# Fitting a minibinder to a bacterial nucleotidyltransferase

The surface covered by this binder, on a bacterial nucleotidyltransferase family protein, was a patchwork of strands, helices and loops. Aromatic and aliphatic side chains from the strands lay alongside leucines from the helices, while the loops supplied a mixture of polar, acidic and nonpolar groups.

Target sequence: MRYLFIGKSGAILLGFPDTTQDADLFVEKDAANARALVHALRSLGFRLTGTEAEEIERGKDFVQLRNGPFDLDLVFAPDGIERFEDAWRRRVMVEGFPVCHLDDIIASKEAARRAKDLESLPRLRAFRDYWRSHRREP

The starting design was a minibinder of 67 residues in three helices, the first of which made most of the contact.

Starting sequence: DDDDDDDEDELEAAKIFYGVMRIYMKRGKKLSKEVRKILRKLIKVAEKTGDPEYEYIKEKFKEYLKR

This is the structural model for those sequences.
Amino acid sequence: MRYLFIGKSGAILLGFPDTTQDADLFVEKDAANARALVHALRSLGFRLTGTEAEEIERGKDFVQLRNGPFDLDLVFAPDGIERFEDAWRRRVMVEGFPVCHLDDIIASKEAARRAKDLESLPRLRAFRDYWRSHRREP
Amino acid sequence: DDDDDDDEDELEAAKIFYGVMRIYMKRGKKLSKEVRKILRKLIKVAEKTGDPEYEYIKEKFKEYLKR
């Protein structure tokens, strides 16, 4: 199964000093991968409807899940990232789970250009400058 | 062959949930009854497989249950 923590939740896992109410996963758009994710989410207690399972399996660009133990956003085609494989190659492993590189998180927000993304970008860019200079975890 | 993939999917669910717990615990929230039930389930899954990759995650889940 291939996925990457992305968005604000990804940045937080890389050390960004913020909080969020949901997790964001960039998921590889592949039928077998999507079916595996549906099984994993059900094992976590998500009560996926038939429609939600179908949307995930066909890789709908954005699926919001609010029917489980936590709020989860699935993104299959985030703006600003051409191919999943490219983001996968750049991934940062944090204690055994994969996170999008901070450059990719920022690029996705820049391309999306939503008001909340534009508001957060200066802080994320400052964090990236710090992160590049201090990339040693204590 | 494909039937063994269900165990791998549950182990991947454990990794996803560990990442979510890291985000969740930064907020300082008390763990709900439902979250505690999931932690206990995932600990059993990790024990069943015996996979060393998941031993670290299992120990972290046990720590969360003590809070």

All structures and changes in binding described here came from computation, not from laboratory measurement. Each trial applied one or more mutations to the best design so far, called the current lead, and was compared with it. Mutations always refer to the binder.

## Trial 1: A13G+G19W+K41Y

The binder's A13 rested on target A40 and L44, G19 grazed target F5, L13 and F97, and K41 hydrogen-bonded to the backbone of target S43. Together, A13G+G19W+K41Y ranked lower and were dropped.

The tryptophan spread across a broad patch, but G13 and Y41 made only faint contact, and binder V20 lost target F5. The large ring may have displaced its neighbours, or glycine may have weakened the helix. The trial could not separate these effects.

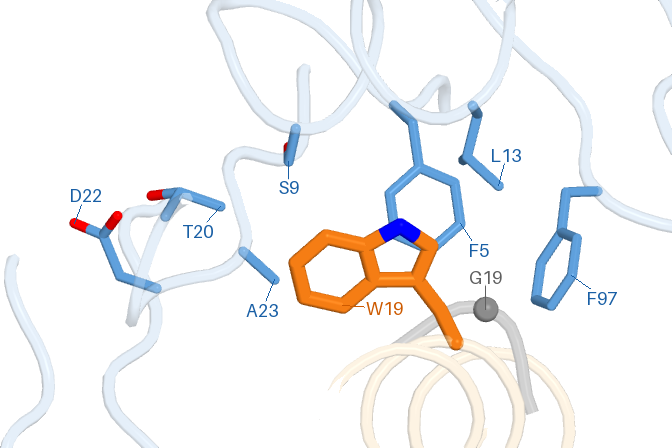
G19W, with the old residue in gray, the new one in orange, and target F5, S9, L13, T20, D22, A23 and F97 in blue. Dashes in these pictures mark polar contacts in a single prediction; some don't hold up in repeat predictions, and the text doesn't count them.

## Trial 2: A13Q+R22E

A13Q+R22E replaced the alanine on target A40 and L44, along with an arginine that lay against target F97 and formed a salt bridge with E95. The pair was expected to hurt, so the starting design stayed.

Q13 added a hydrogen bond to target S43, while E22 put a negative charge beside target E95. Turning attraction into repulsion was a plausible cause, though the bulkier glutamine may have contributed.

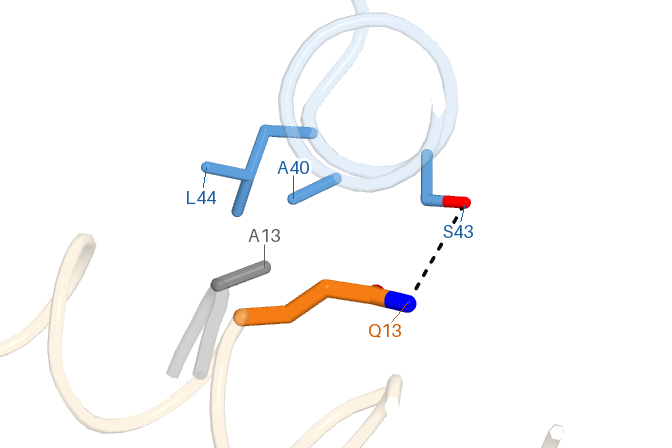
A13Q beside target A40, S43 and L44.

## Trial 3: D6E+V35F

Binder D6 only brushed target H39, as V35 did target P69. With D6E+V35F the design ranked higher and became the current lead.

Both larger side chains now settled against those same partners. Their extra reach probably closed gaps at the interface, although neither mutation was tested alone.

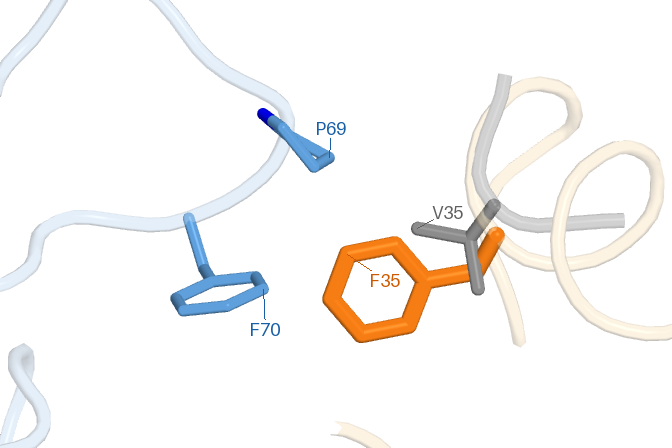
V35F with target P69 and F70.

## Trial 4: R27L+L42F

R27L+L42F changed an arginine that touched target T19 and hydrogen-bonded to the T20 backbone, plus a leucine resting on target L44. This variant ranked below the current lead and was discarded.

The new residues still met T19 and L44, but a leucine side chain could not supply the bond to T20. Binder K26 and Y56 also lost hydrogen bonds, though K41 gained one. Lost polar contacts or crowding by the phenylalanine could have been responsible.

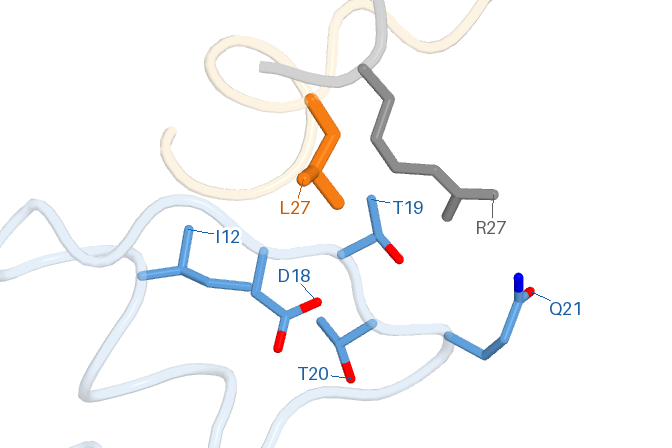
R27L near target I12, D18, T19, T20 and Q21.

## Trial 5: I16F

I16F put an aromatic ring in place of an isoleucine that leaned on target Y3. The mutation was expected to hurt and was not kept.

The ring reached target Y3, F5, L25, L44, F70 and L72, while binder E12 lost target M1. Such extensive contact did not explain the result, unless the ring fitted only with strain.

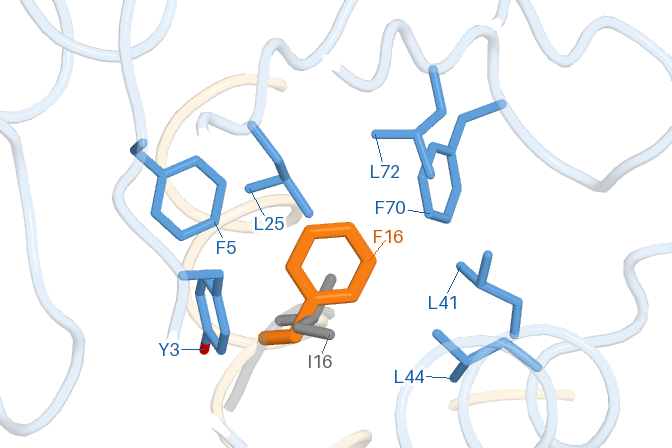
I16F among target Y3, F5, L25, L41, L44, F70 and L72.

## Trial 6: E10Y+R22E+I38E

Before E10Y+R22E+I38E, binder E10 skimmed target S43, R22 paired with target E95, and I38 sat on target P69. The combination ranked far lower, leaving the current lead in place.

Y10 made firmer contact with S43, but E22 again faced the like charge of E95, and E38 brought a carboxylate against nonpolar target L44 and P69. Repulsion and the cost of shielding a charge from water were both likely penalties. R22E had now appeared in two setbacks, each time with other mutations.

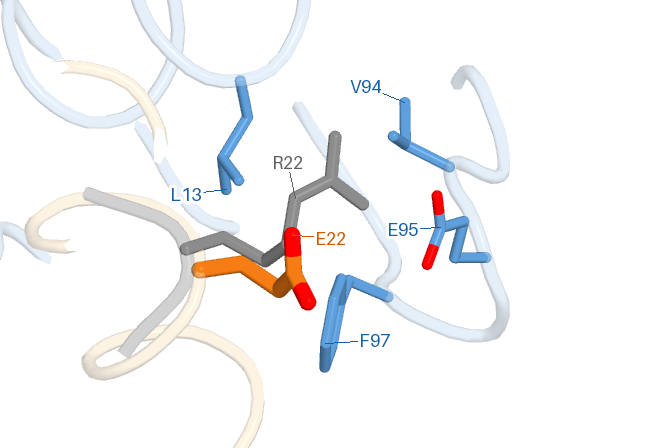
R22E with target L13, V94, E95 and F97.

## Trial 7: D9I

D9I removed an aspartate that contacted target A36 and H39 and hydrogen-bonded to the latter. The ranking hardly moved, and the current lead kept D9.

Isoleucine lay against target H39 and A40, so nonpolar contact may have made up for the missing bond.

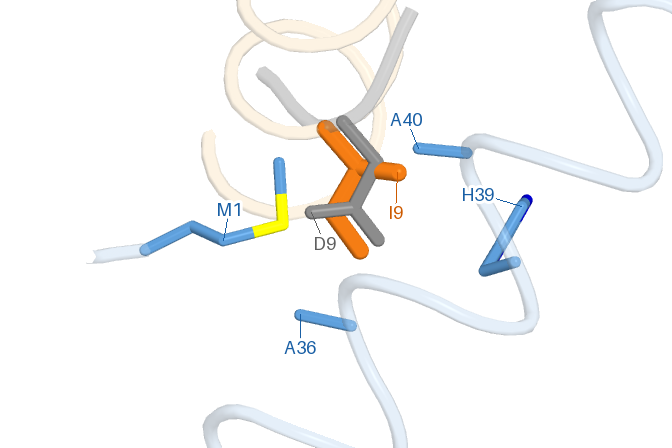
D9I alongside target M1, A36, H39 and A40.

## Trial 8: K26M

Binder K26 lay along target I12 and hydrogen-bonded to its backbone. K26M was expected to make little difference and was not adopted.

Methionine preserved the packing without the bond, suggesting that the lysine's charged tip added little.

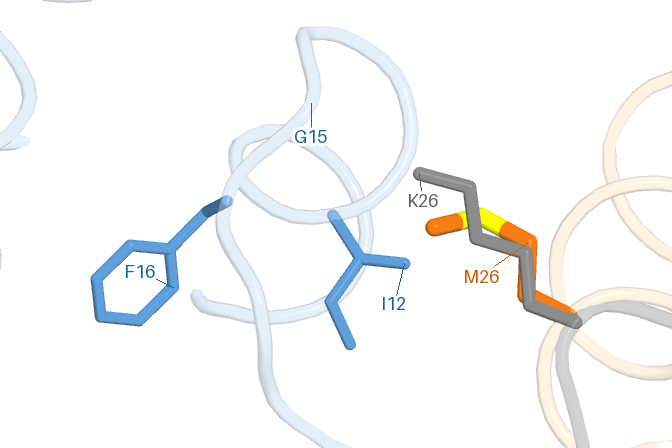
K26M near target I12, G15 and F16.

## Trial 9: F17A

F17A cut a phenylalanine lying on target L44 and F70 back to a methyl group. It ranked higher, and the variant took over as the current lead.

Alanine scarcely reached either partner, but binder I16 gained target L44, and V20 gained target F5 and A23. Removing the ring may have let the first helix seat more closely, allowing its neighbours to do more.

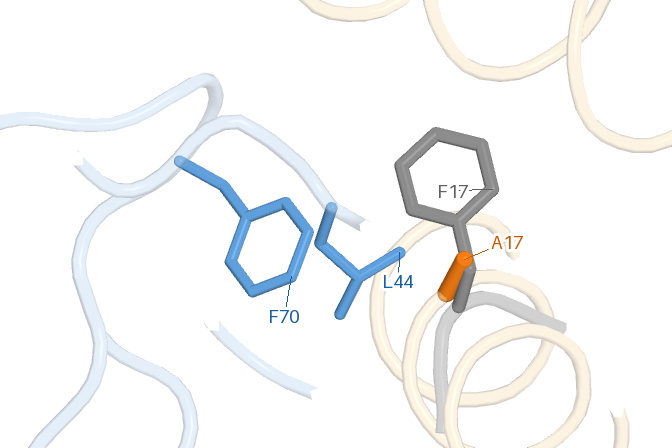
F17A opposite target L44 and F70.

## Trial 10: I23V

I23V shortened a side chain nestled against target F5, S9 and L13. This trim was expected to hurt, so isoleucine remained.

Valine held S9 and L13 but lost F5, and binder Y24 lost its hydrogen bond to the backbone of target D71. Position 23 apparently needed more reach than valine offered.

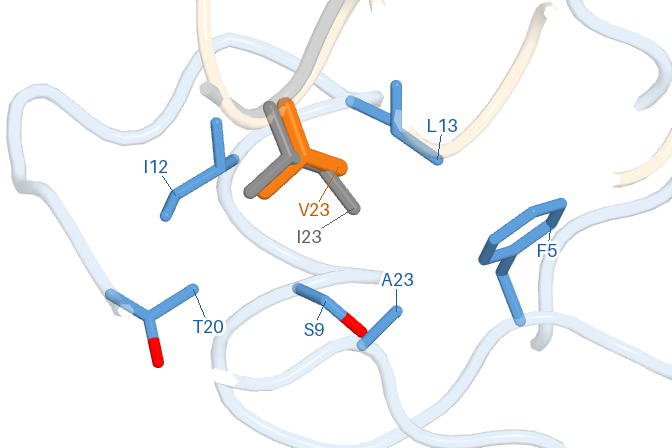
I23V amid target F5, S9, I12, L13, T20 and A23.

## Trial 11: E34S

On the binder's second helix, E34 rested against target P69. E34S ranked about level with the current lead and was set aside.

Serine made only glancing contact with the proline, which implied that the glutamate's packing there was dispensable.

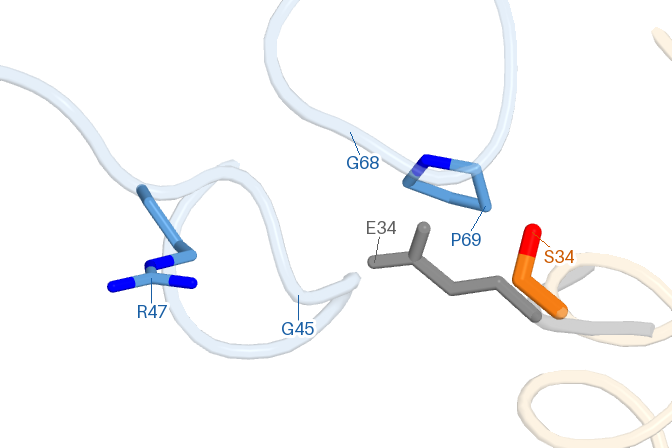
E34S with target G45, R47, G68 and P69.

## Trial 12: E53K

E53K reversed the charge of a third-helix residue that just grazed target G96. It was expected neither to help nor to hurt, and the current lead stood.

The lysine found no lasting partner on the target. This position was probably too peripheral for its charge to matter.

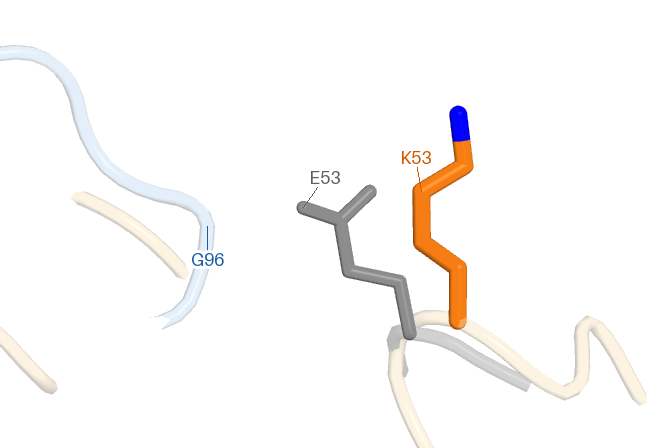
E53K and target G96.

## Trial 13: E34V

E34V replaced the glutamate on target P69 with a short, branched side chain. The design ranked far lower and was dropped.

Valine had no stable target contact. Binder V20 also lost target F5 and A23, and Y24 lost its bond to the target D71 backbone. Since serine had been tolerated, losing glutamate was an unlikely explanation. Valine branches close to the backbone and may have disturbed the helix or its seating.

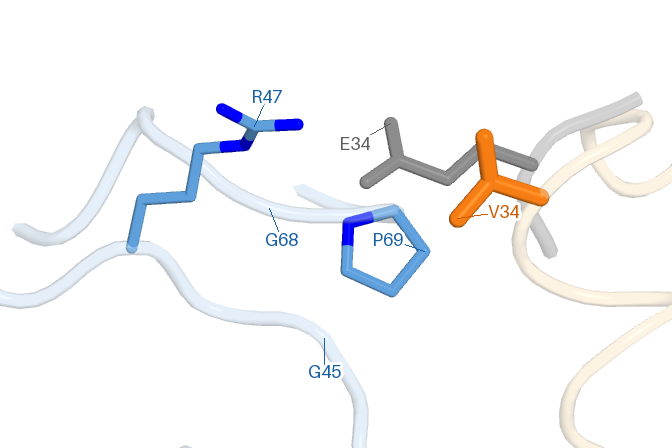
E34V near target G45, R47, G68 and P69.

## Trial 14: R27Q

In the current lead, binder R27 touched target T19 without its earlier bond to T20. R27Q was expected to help and was carried forward.

Glutamine contacted target I12 and T19 and hydrogen-bonded to the T20 backbone. Binder K29 bonded to that backbone too, and K26 reached target L13, although binder Y24 and Y56 lost hydrogen bonds. A shorter side chain that could still form a hydrogen bond seemed to suit this loop, consistent with the setback for the variant containing R27L.

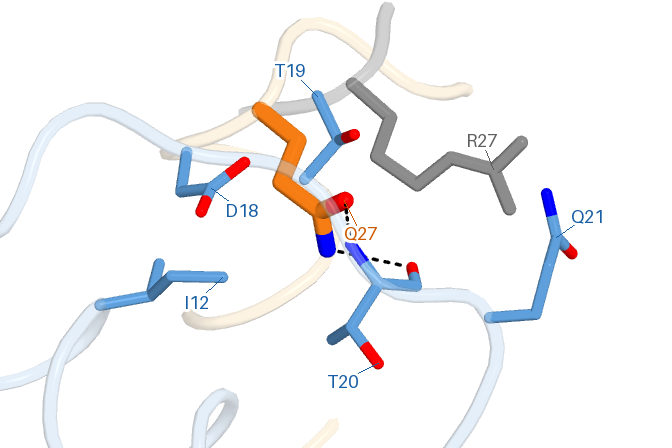
R27Q beside target I12, D18, T19, T20 and Q21.

## Trial 15: E34K

By now binder E34 formed a salt bridge with target R47 as well as touching P69. Reversing its charge with E34K left the ranking essentially unchanged, and the mutation was not retained.

Lysine gave up the bridge and lay against target G68 and P69. Either the bridge was worth little or the new packing offset its loss.

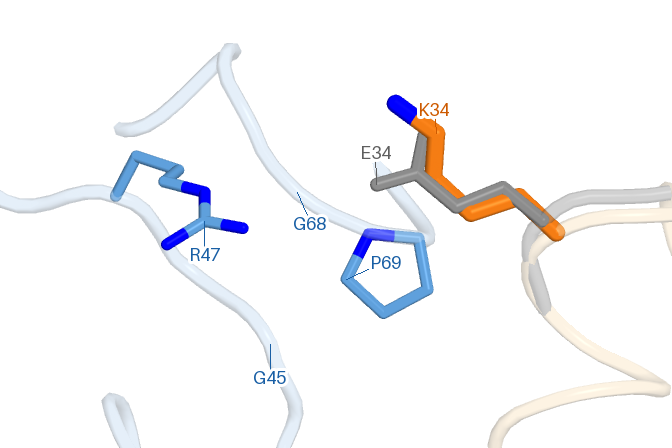
E34K alongside target G45, R47, G68 and P69.

## Trial 16: D9I+I23M+E34A

Binder D9 touched target H39, I23 sat against target F5, S9 and L13, and E34 engaged target R47 and P69. D9I+I23M+E34A ranked higher, giving a new current lead.

I9 covered target H39 and A40, and A34 kept target P69. M23 gave up F5 but held S9 and L13 and extended to target D22 and A23. Binder E10 gained a hydrogen bond to target S43, and Y24 gained one to the target Q21 backbone. Methionine's flexible reach was a plausible contributor, since D9I had been neutral in an earlier lead, but no variant isolated it.

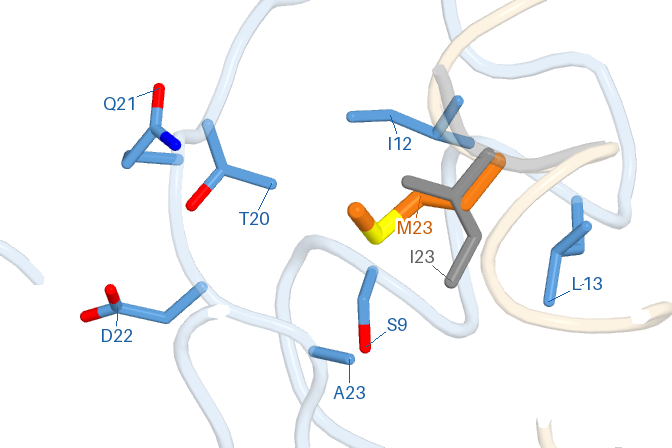
I23M among target S9, I12, L13, T20, Q21, D22 and A23.

## Trial 17: K26A

K26A truncated a lysine lying against target I12 and L13. No appreciable change was expected from it, and the lysine stayed.

Alanine only brushed I12, while binder Y56 regained its hydrogen bond to target E95. As with K26M, the lysine appeared replaceable, though the recovered bond may have masked a loss.

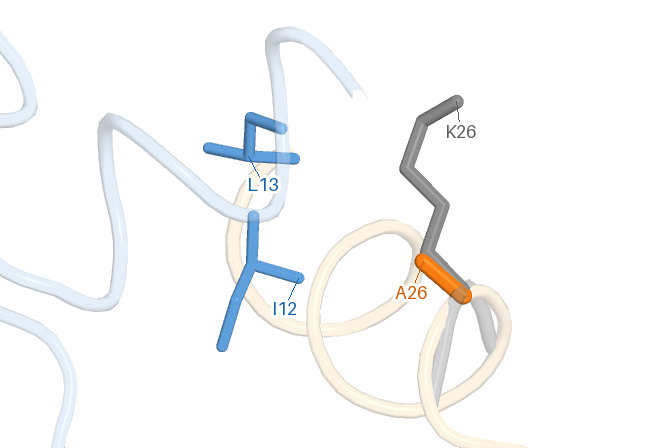
K26A with target I12 and L13.

## The resulting design

The best design came from trial 16 and carried D6E+D9I+F17A+I23M+R27Q+E34A+V35F. It ranked far higher than the start, and its interface was predicted with confidence.

Final sequence: DDDDDEDEIELEAAKIAYGVMRMYMKQGKKLSKAFRKILRKLIKVAEKTGDPEYEYIKEKFKEYLKR

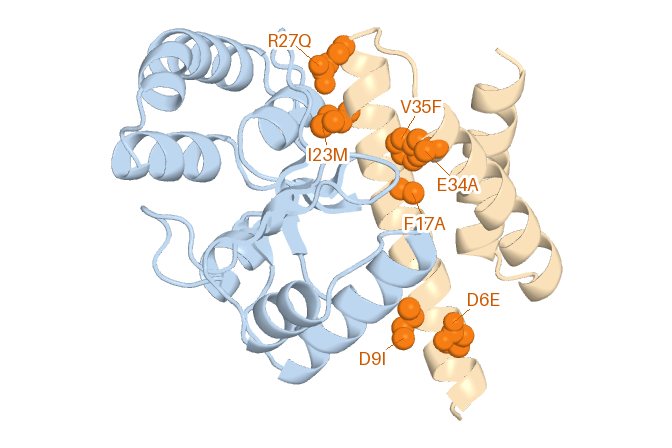
The final complex, with the target in pale blue, the binder in pale orange and the side chains that differ from the start as orange spheres.

## What this target wanted

The predictions favored a nonpolar face of carefully sized side chains on the binder's first helix. A13, I16 and V20 covered target Y3, F5, A23, A40, L44 and F70, apparently helped by a small residue at 17. Position 23 did better with more reach than valine, and held methionine in the best design. On the second helix, F35, I38 and L42 extended the nonpolar cover over target P69, F70 and L44.

Around that core, the favored design matched the target's polar groups. Glutamine at 27 bonded to the target T20 backbone, Y24 engaged target Q21, and Y18 and positively charged R22 met target E95 and F97. Binder positions 9, 26 and 53 tolerated the substitutions tried, and 34 accepted several residues.

The predictions argued against phenylalanine at 16 or 17, valine at 23, and especially valine at 34. Acids at 22 and 38, tryptophan at 19, leucine at 27 and replacements for A13 were also suspect, though tested only in combinations. A side chain that touched more of the target did not always rank higher, and one that left room for its neighbours sometimes did.